# Tuning a nanobody against a RidA family protein

A lone tyrosine is the only aromatic residue in the patch of loops where this nanobody meets its target, a RidA family protein.

Target sequence: MKTIHTDKAPAAVGPYSQAKIAGGFLFASGQVPINPETATVIEGGIEAQTEQVCKNIEAVLTEAGTDFSKVVKTTCFLADINDFKAFNEVYANYFISKPARSCVAVKDLPLGVSVEVEIIAEV

Starting nanobody: EVQLLESGGGEVQPGGSLRLSCAASGFTIDDQIMSWYRQAPGKQREWVSTIHAPGKTNYAESVKGRFTISRDNAKNTLYLQMSSLRAEDTAVYYCARLAWDLSTRRRQAMRVWGQGTLVTVKP

Structure prediction before any mutation:
Amino acid sequence: MKTIHTDKAPAAVGPYSQAKIAGGFLFASGQVPINPETATVIEGGIEAQTEQVCKNIEAVLTEAGTDFSKVVKTTCFLADINDFKAFNEVYANYFISKPARSCVAVKDLPLGVSVEVEIIAEV
Amino acid sequence: EVQLLESGGGEVQPGGSLRLSCAASGFTIDDQIMSWYRQAPGKQREWVSTIHAPGKTNYAESVKGRFTISRDNAKNTLYLQMSSLRAEDTAVYYCARLAWDLSTRRRQAMRVWGQGTLVTVKP
Repeated sequence: MKTIHTDKAPAAVGPYSQAKIAGGFLFASGQVPINPETATVIEGGIEAQTEQVCKNIEAVLTEAGTDFSKVVKTTCFLADINDFKAFNEVYANYFISKPARSCVAVKDLPLGVSVEVEIIAEV
Repeated sequence: EVQLLESGGGEVQPGGSLRLSCAASGFTIDDQIMSWYRQAPGKQREWVSTIHAPGKTNYAESVKGRFTISRDNAKNTLYLQMSSLRAEDTAVYYCARLAWDLSTRRRQAMRVWGQGTLVTVKP
């Protein structure tokens, strides 16, 4: 089992890793729209936040030696289900493999963000 | 108990300098993501600067070249050295830690804030 860490995605600040590799798969923590350099929440609404989430996911994928074409599952958490259409438009630009997906609205997300996305990918 | 206690605020003339301190207790700052934020009257709290565990620093454009974030691990204290102060720098300055919240039932990433220290730059 291999632990994945990159400074190009938000640092883990709790009892978790950015990702683990086991059994030929990458299991990544949910990504939030935090700029990994400034440690600030991205402003500008659901589209800007989803873009940053996807960039953070790209950094984790790259560190693991894989890419978006190898993503097999996503789990998407929204703060507001009414953001789904706008979220999905950005999501579709990155998740070109059309992974299996759950997308749900939740009561709260860390740091008051609007979106969080967790992935599983082949490595 | 995690606490952040800011000090060093006060009145200063334009062009002057101040050093703000943030004494941390309940955790060791040397491996933490630490930030300064500020809030001017009637405005939203805004990010000023971040220092990462390996010492990499980032600054808001409005303060680059004038402010320096640093820490003294032996004293467990975060600093903000401010120079060339302007009237627009007048604000309450807050020390912040990006942390895992063990003190609430949410158990998620959150910012831990100090109570703030007032900096007033005379017009």

All structures here, and every verdict on whether binding rises, falls or holds, are computed rather than measured. Each trial edits the working design, the best variant so far, and is compared with it. Numbering runs sequentially along each chain, not by an antibody scheme.

## Trial 1: N58A

Binder N58, in CDR2, rests against target E37. What does N58A do to predicted affinity?

Result: It raises it, and the edit is kept. A58 touches target E37 and T38, while binder W100 loses a backbone hydrogen bond to target V13. A small methyl group may fit here more easily than a polar amide.

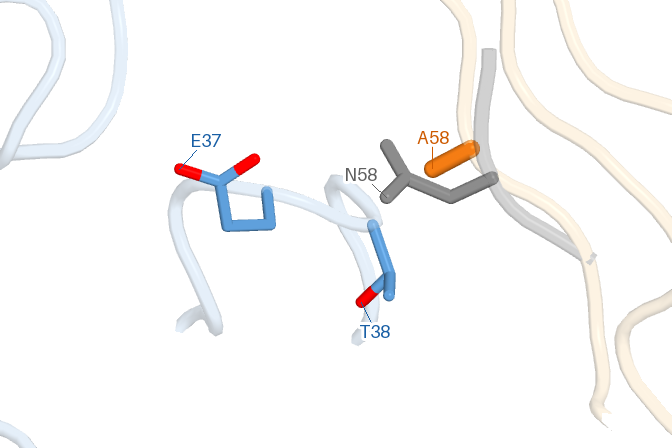
N58A is shown with the old side chain gray, the new one orange, and target E37 and T38 blue. Only one of the repeated predictions is pictured each time, with dashes for its possible hydrogen bonds; the discussion ignores those that don't recur across predictions.

## Trial 2: I33L and R111K

Binder I33, in CDR1, grazes target A11, V13 and A39. Binder R111, in CDR3, hydrogen-bonds to that A39's backbone. Is any binding penalty expected from I33L with R111K?

Result: Yes, a large one. No reliable bound arrangement emerges. Both edits are conservative, hinting that exact shape matters at one position or both.

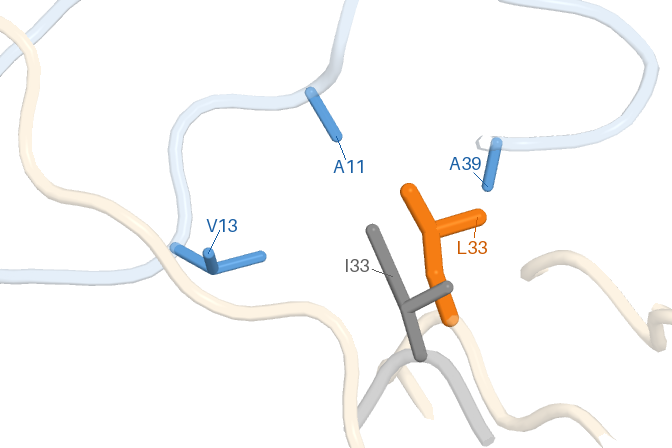
I33L is shown with target A11, V13 and A39.

## Trial 3: A99V and M110H

In CDR3, A99 brushes target V13 and binder M110 brushes target L111. Are A99V and M110H likely to make the binder stickier?

Result: No, it is predicted to be far less sticky. The complex cannot be modelled with confidence, and such faint contacts do not explain the loss.

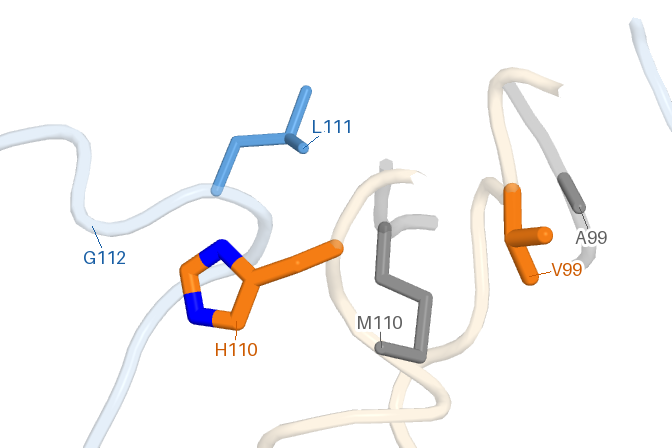
M110H and A99V are shown with target L111 and G112.

## Trial 4: R111Q

Binder R111 donates a hydrogen bond to the backbone of target A39. Would R111Q be preferred for engaging the target?

Result: No, the working design is predicted to bind far better. The variant finds no convincing placement. Glutamine can also donate hydrogen bonds, but may lack the necessary reach or charge.

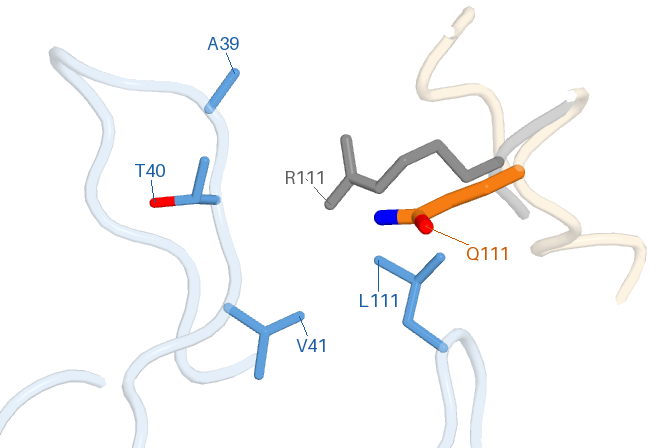
R111Q is shown with target A39, T40, V41 and L111.

## Trial 5: I33M

Binder I33 lies just within reach of target A11, V13 and A39. Is I33M predicted to strengthen or weaken binding?

Result: It is predicted to weaken it greatly, leaving the binding geometry uncertain. Methionine is also hydrophobic, so isoleucine's compact, branched shape may be what counts.

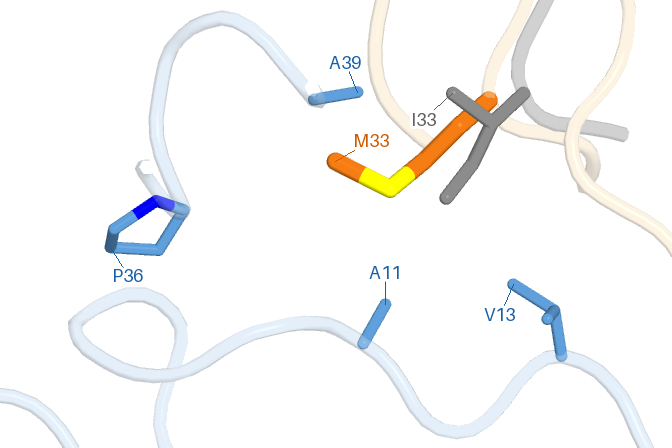
I33M is shown with target A11, V13, P36 and A39.

## Trial 6: Q108I

Binder Q108, in CDR3, leans on target P110. Is the Q108I variant likely to gain or lose affinity?

Result: It is expected to lose affinity. I108 still meets the proline, and binder W100 regains its backbone hydrogen bond to target V13, so the contacts leave the decline unexplained.

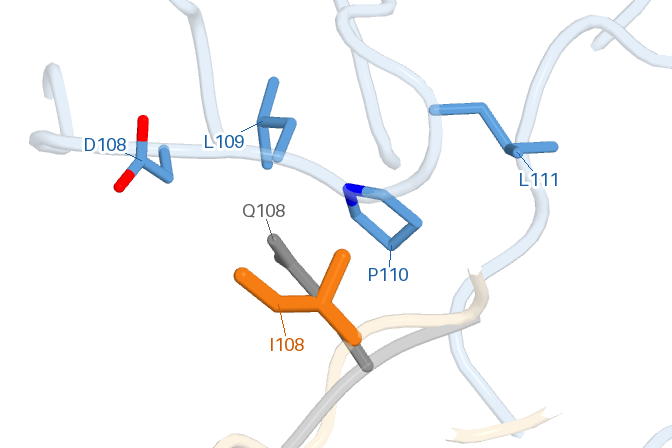
Q108I is shown with target D108, L109, P110 and L111.

## Trial 7: A58V and W100R

Binder A58 touches target E37 and T38, while W100, in CDR3, lies across target G14, P15 and Y16. What do A58V and W100R do to predicted affinity?

Result: They lower it sharply, and no dependable complex emerges. Valine may crowd its neighbours, or charged arginine may be a poor substitute for a broad aromatic ring.

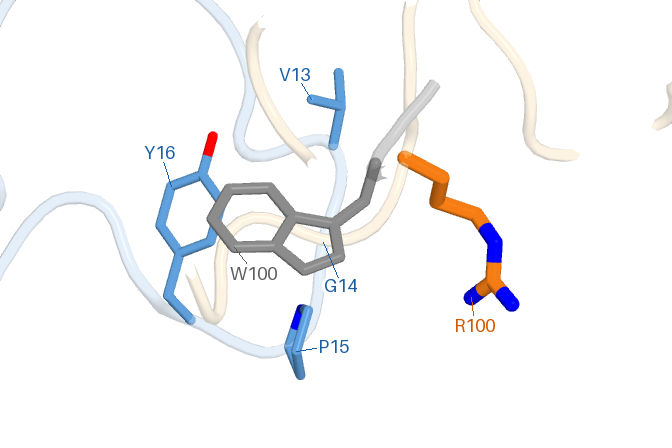
W100R is shown with target V13, G14, P15 and Y16, the variant laid onto the earlier design's pose.

## Trial 8: I33N

Binder I33 makes glancing contact with target A11, V13 and A39. Is any binding penalty expected from I33N?

Result: Yes, a heavy one, with no trustworthy placement on the target. A polar amide probably suits these nonpolar neighbours poorly, and, like methionine, it lacks isoleucine's shape.

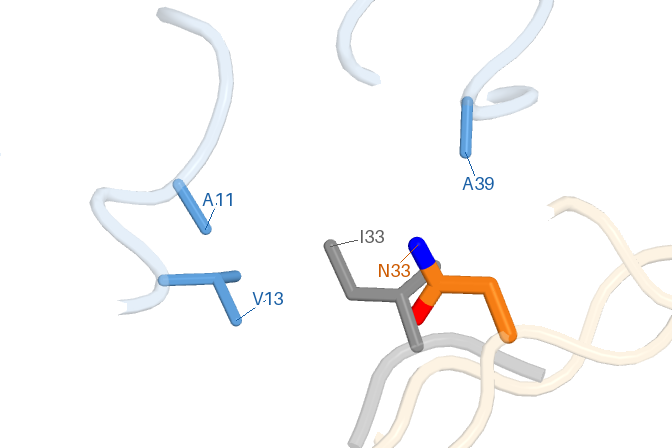
I33N is shown with target A11, V13 and A39.

## Trial 9: R111E

Binder R111 reaches the backbone of target A39. Is R111E likely to make the binder stickier?

Result: No, predicted binding is much weaker, and the bound arrangement is unresolved. Glutamate is shorter, reverses the charge and cannot donate a hydrogen bond to a backbone carbonyl, any of which could matter.

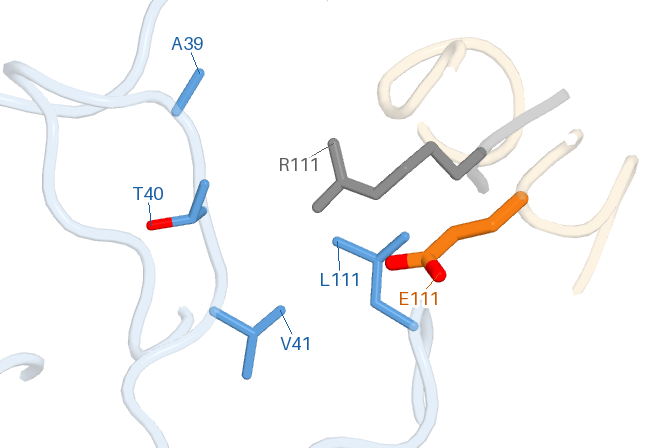
R111E is shown with target A39, T40, V41 and L111.

## Trial 10: A109L and M110H

Binder A109, in CDR3, skims target V13, P110 and L111, and binder M110 skims that same leucine. Would A109L with M110H be preferred over the working design?

Result: Yes, it is predicted to bind better, and both edits are kept. Binder L109 packs against target L111, and their backbones hydrogen-bond, while H110 remains peripheral. Binder I33 takes over from binder L98 in packing against target V13. The larger leucine plausibly fills hydrophobic space, though neither edit is tested alone.

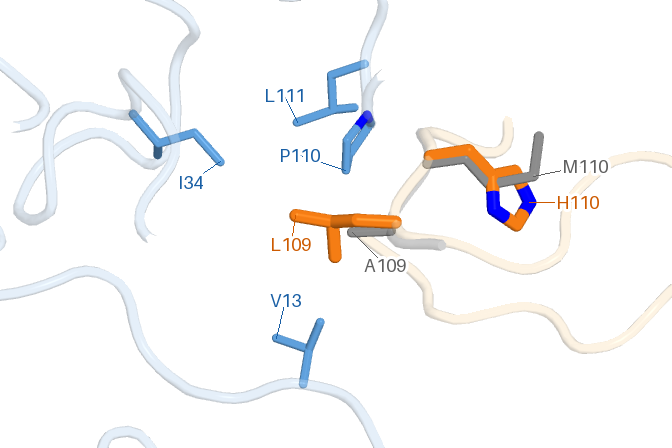
A109L and M110H are shown with target V13, I34, P110 and L111.

## Trial 11: L109I and R111D

Binder L109 holds target L111 through packing and a backbone hydrogen bond, and binder R111 bonds to target A39. Are L109I and R111D predicted to strengthen or weaken binding?

Result: They are predicted to weaken it severely, with no credible complex. Aspartate echoes the earlier glutamate, but isoleucine's branching near the backbone could also contribute.

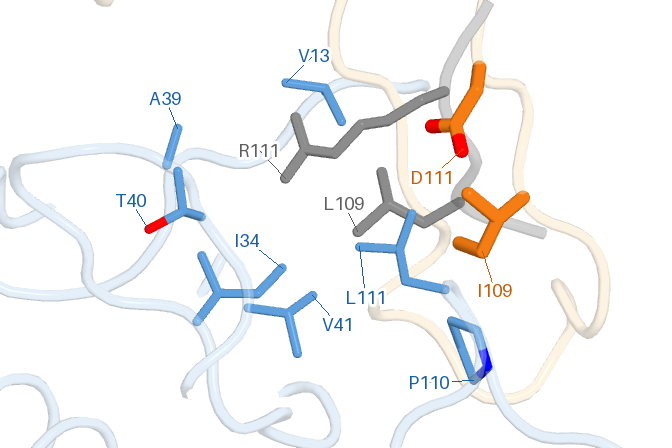
L109I and R111D are shown with target V13, I34, A39, T40, V41, P110 and L111.

## Trial 12: P54N and L102D

Neither P54 in CDR2 nor L102 in CDR3 consistently touches the target. Is the variant with P54N and L102D likely to gain or lose affinity?

Result: It is expected to gain affinity and becomes the working design. N54 hydrogen-bonds to target D7, and binder K56 gains a salt bridge to the same aspartate. D102 makes no lasting contact. The new polar pairing is a plausible cause, although the edits are not separated.

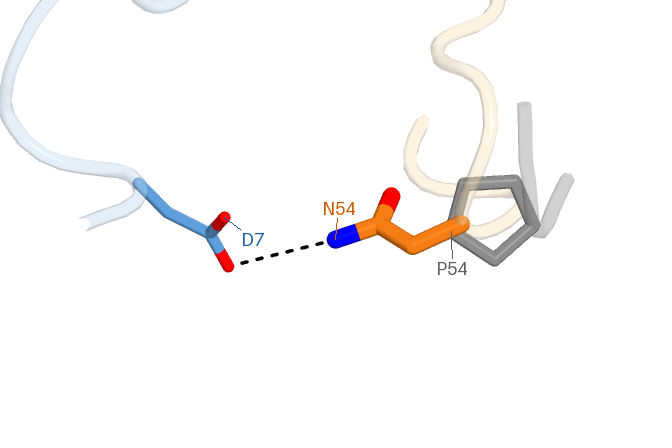
P54N is shown with target D7.

## Trial 13: W100Q and L109W

Binder W100 covers target V13 through Y16, and binder L109 sits against target L111. What do W100Q and L109W do to predicted affinity?

Result: They lower it. Q100 touches target V13 and Y16 and hydrogen-bonds to the tyrosine, but gives up G14 and P15. W109 spreads over target P10, V13, V32, I34, P110 and L111. That wider contact may not repay the loss of the ring at position 100.

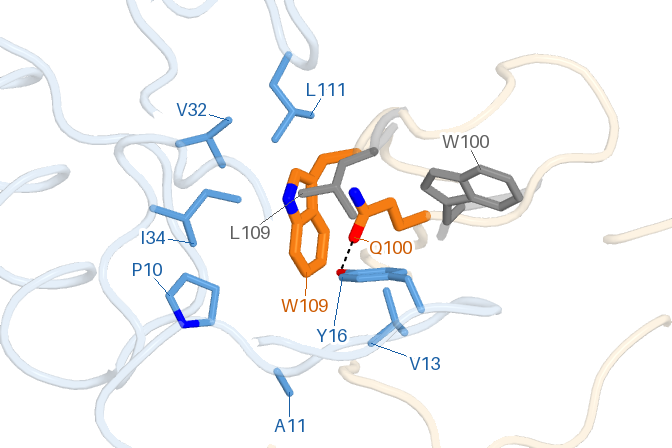
L109W and W100Q are shown with target P10, A11, V13, Y16, V32, I34 and L111.

## Trial 14: T50Q and W100I

Binder T50, in CDR2, nestles against target T38 and hydrogen-bonds to its backbone. Binder W100 spans target V13 through Y16. Is any binding penalty expected from T50Q with W100I?

Result: Yes, a large one, and the binder cannot be placed reliably. Glutamine may be too long for threonine's spot, or isoleucine may lack the flat face that tryptophan offers.

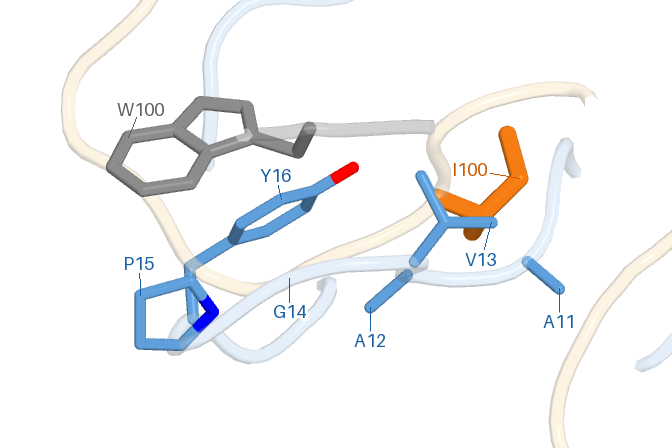
W100I is shown with target A11 through Y16, the variant laid onto the earlier design's pose.

## Trial 15: W100Y and Q108G

Binder W100 lies along target V13 through Y16, and binder Q108 meets target P110. Are W100Y and Q108G likely to make the binder stickier?

Result: No, predicted binding is about unchanged, and the working design stays. Y100 covers the same stretch, while G108 has no steady contact. Tyrosine seems an adequate stand-in and the proline contact dispensable, unless the two effects cancel.

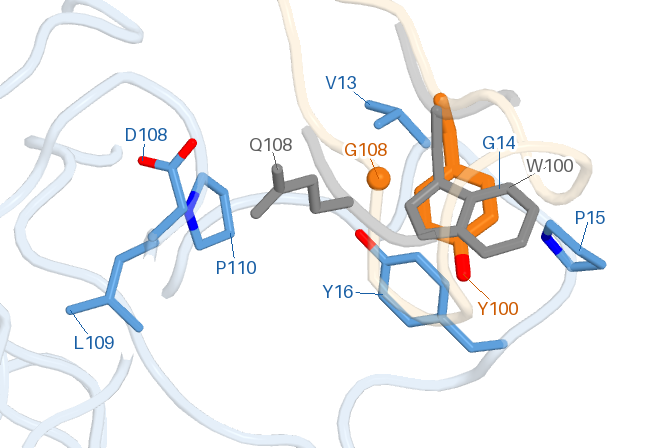
W100Y and Q108G are shown with target V13 through Y16 and D108 through P110.

## Trial 16: W100F and L109K

Binder W100 rests on target V13 through Y16, and binder L109 on target L111. Would W100F with L109K be preferred for engaging the target?

Result: No, the working design is predicted to bind better. F100 keeps the same partners. K109 touches target V13, P110 and L111, and hydrogen-bonds to Y16 and the L111 backbone. Binder L98 also regains target V13. Partly burying lysine's charge, or shrinking the ring, may outweigh these additions.

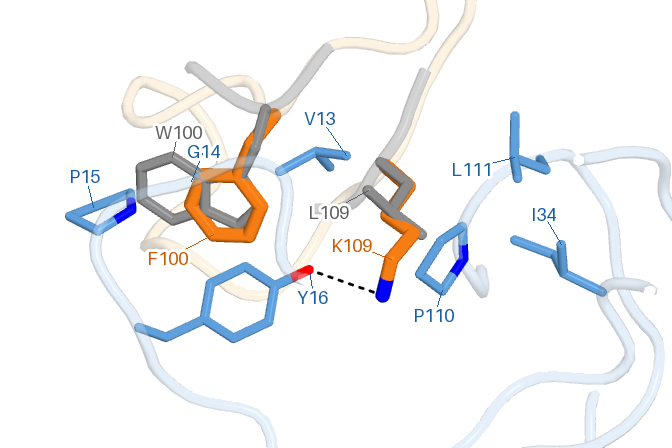
L109K and W100F are shown with target V13 through Y16, I34, P110 and L111.

## Trial 17: L98N and R111K

Binder L98, in CDR3, presses on target L111, and binder R111 bonds to the backbone of target A39. Are L98N and R111K predicted to strengthen or weaken binding?

Result: They are predicted to weaken it greatly, with no clear binding geometry. Asparagine sacrifices hydrophobic surface, while lysine keeps the charge without arginine's guanidinium group. Either could be responsible.

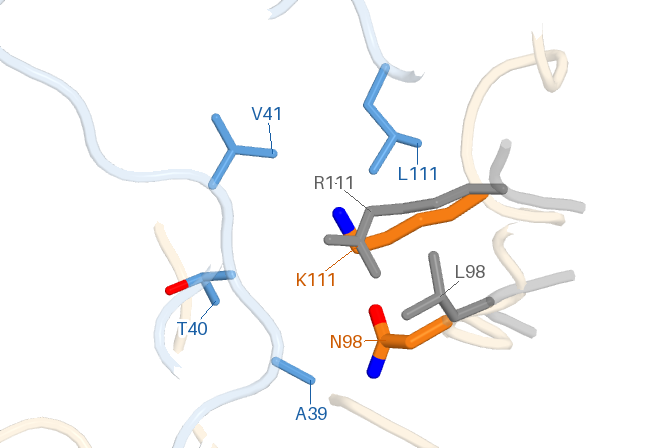
R111K and L98N are shown with target A39, T40, V41 and L111.

## Trial 18: H52A and R111Y

Binder H52, in CDR2, and binder R111 hydrogen-bond to the target backbone at E37 and A39, respectively. Is the variant with H52A and R111Y likely to gain or lose affinity?

Result: It is expected to lose a great deal. Y111 keeps the bond to target A39 and touches target L111, but A52 loses its hold. Binder K56 also loses its salt bridge to target D7, and binder A58 parts from target T38. A loosened CDR2 may explain the drop, though neither edit is isolated.

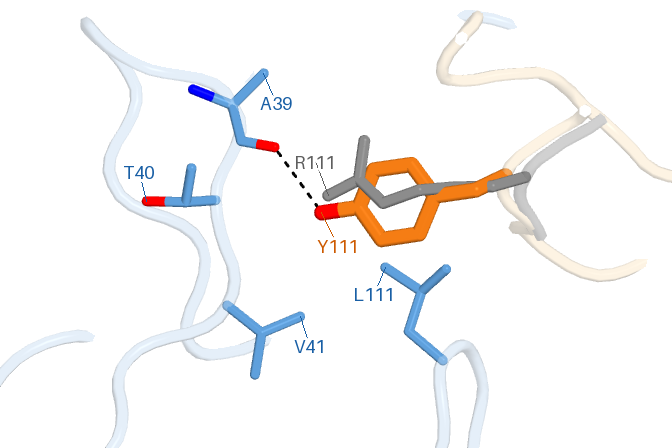
R111Y is shown with target A39, T40, V41 and L111.

## What does this target want from a binder?

The best design overall comes from trial 12. It carries P54N, N58A, L102D, A109L and M110H, and is predicted to bind far better than the start, with a confidently modelled interface.

Final nanobody: EVQLLESGGGEVQPGGSLRLSCAASGFTIDDQIMSWYRQAPGKQREWVSTIHANGKTAYAESVKGRFTISRDNAKNTLYLQMSSLRAEDTAVYYCARLAWDDSTRRRQLHRVWGQGTLVTVKP

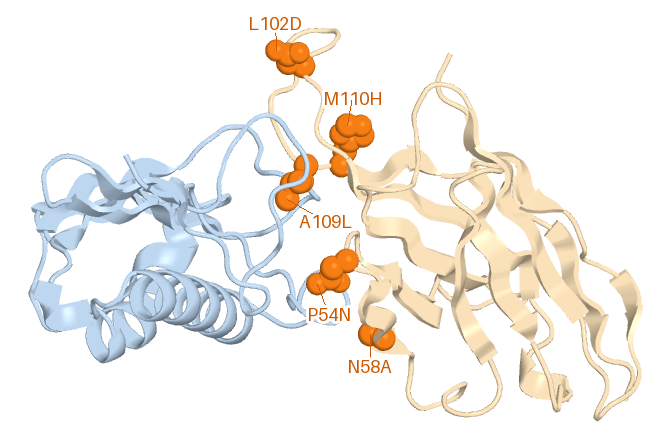
The final complex shows the target pale blue and the binder pale orange, with side chains that differ from the start as orange spheres.

The predictions favor nonpolar cover for the target's hydrophobic loops. That means tryptophan, or perhaps tyrosine, at binder position 100 over target V13 through Y16, isoleucine at 33 against target V13, and leucines at 98 and 109 against target L111.

They also favor hydrogen bonds from binder H52, T50 and R111 to the target backbone at E37, T38 and A39. Alongside these, the binder's small A58 and framework W47 pack against target T38, and its polar N54 and positive K56 engage target D7.

Single edits argue most clearly against replacing binder I33 or R111, and less strongly against isoleucine at 108. Paired edits suggest avoiding nonaromatic residues at 100 and disruption of the CDR2 hydrogen bonds. Extra contacts from a bulky or charged residue at binder position 109 do not guarantee better predicted binding.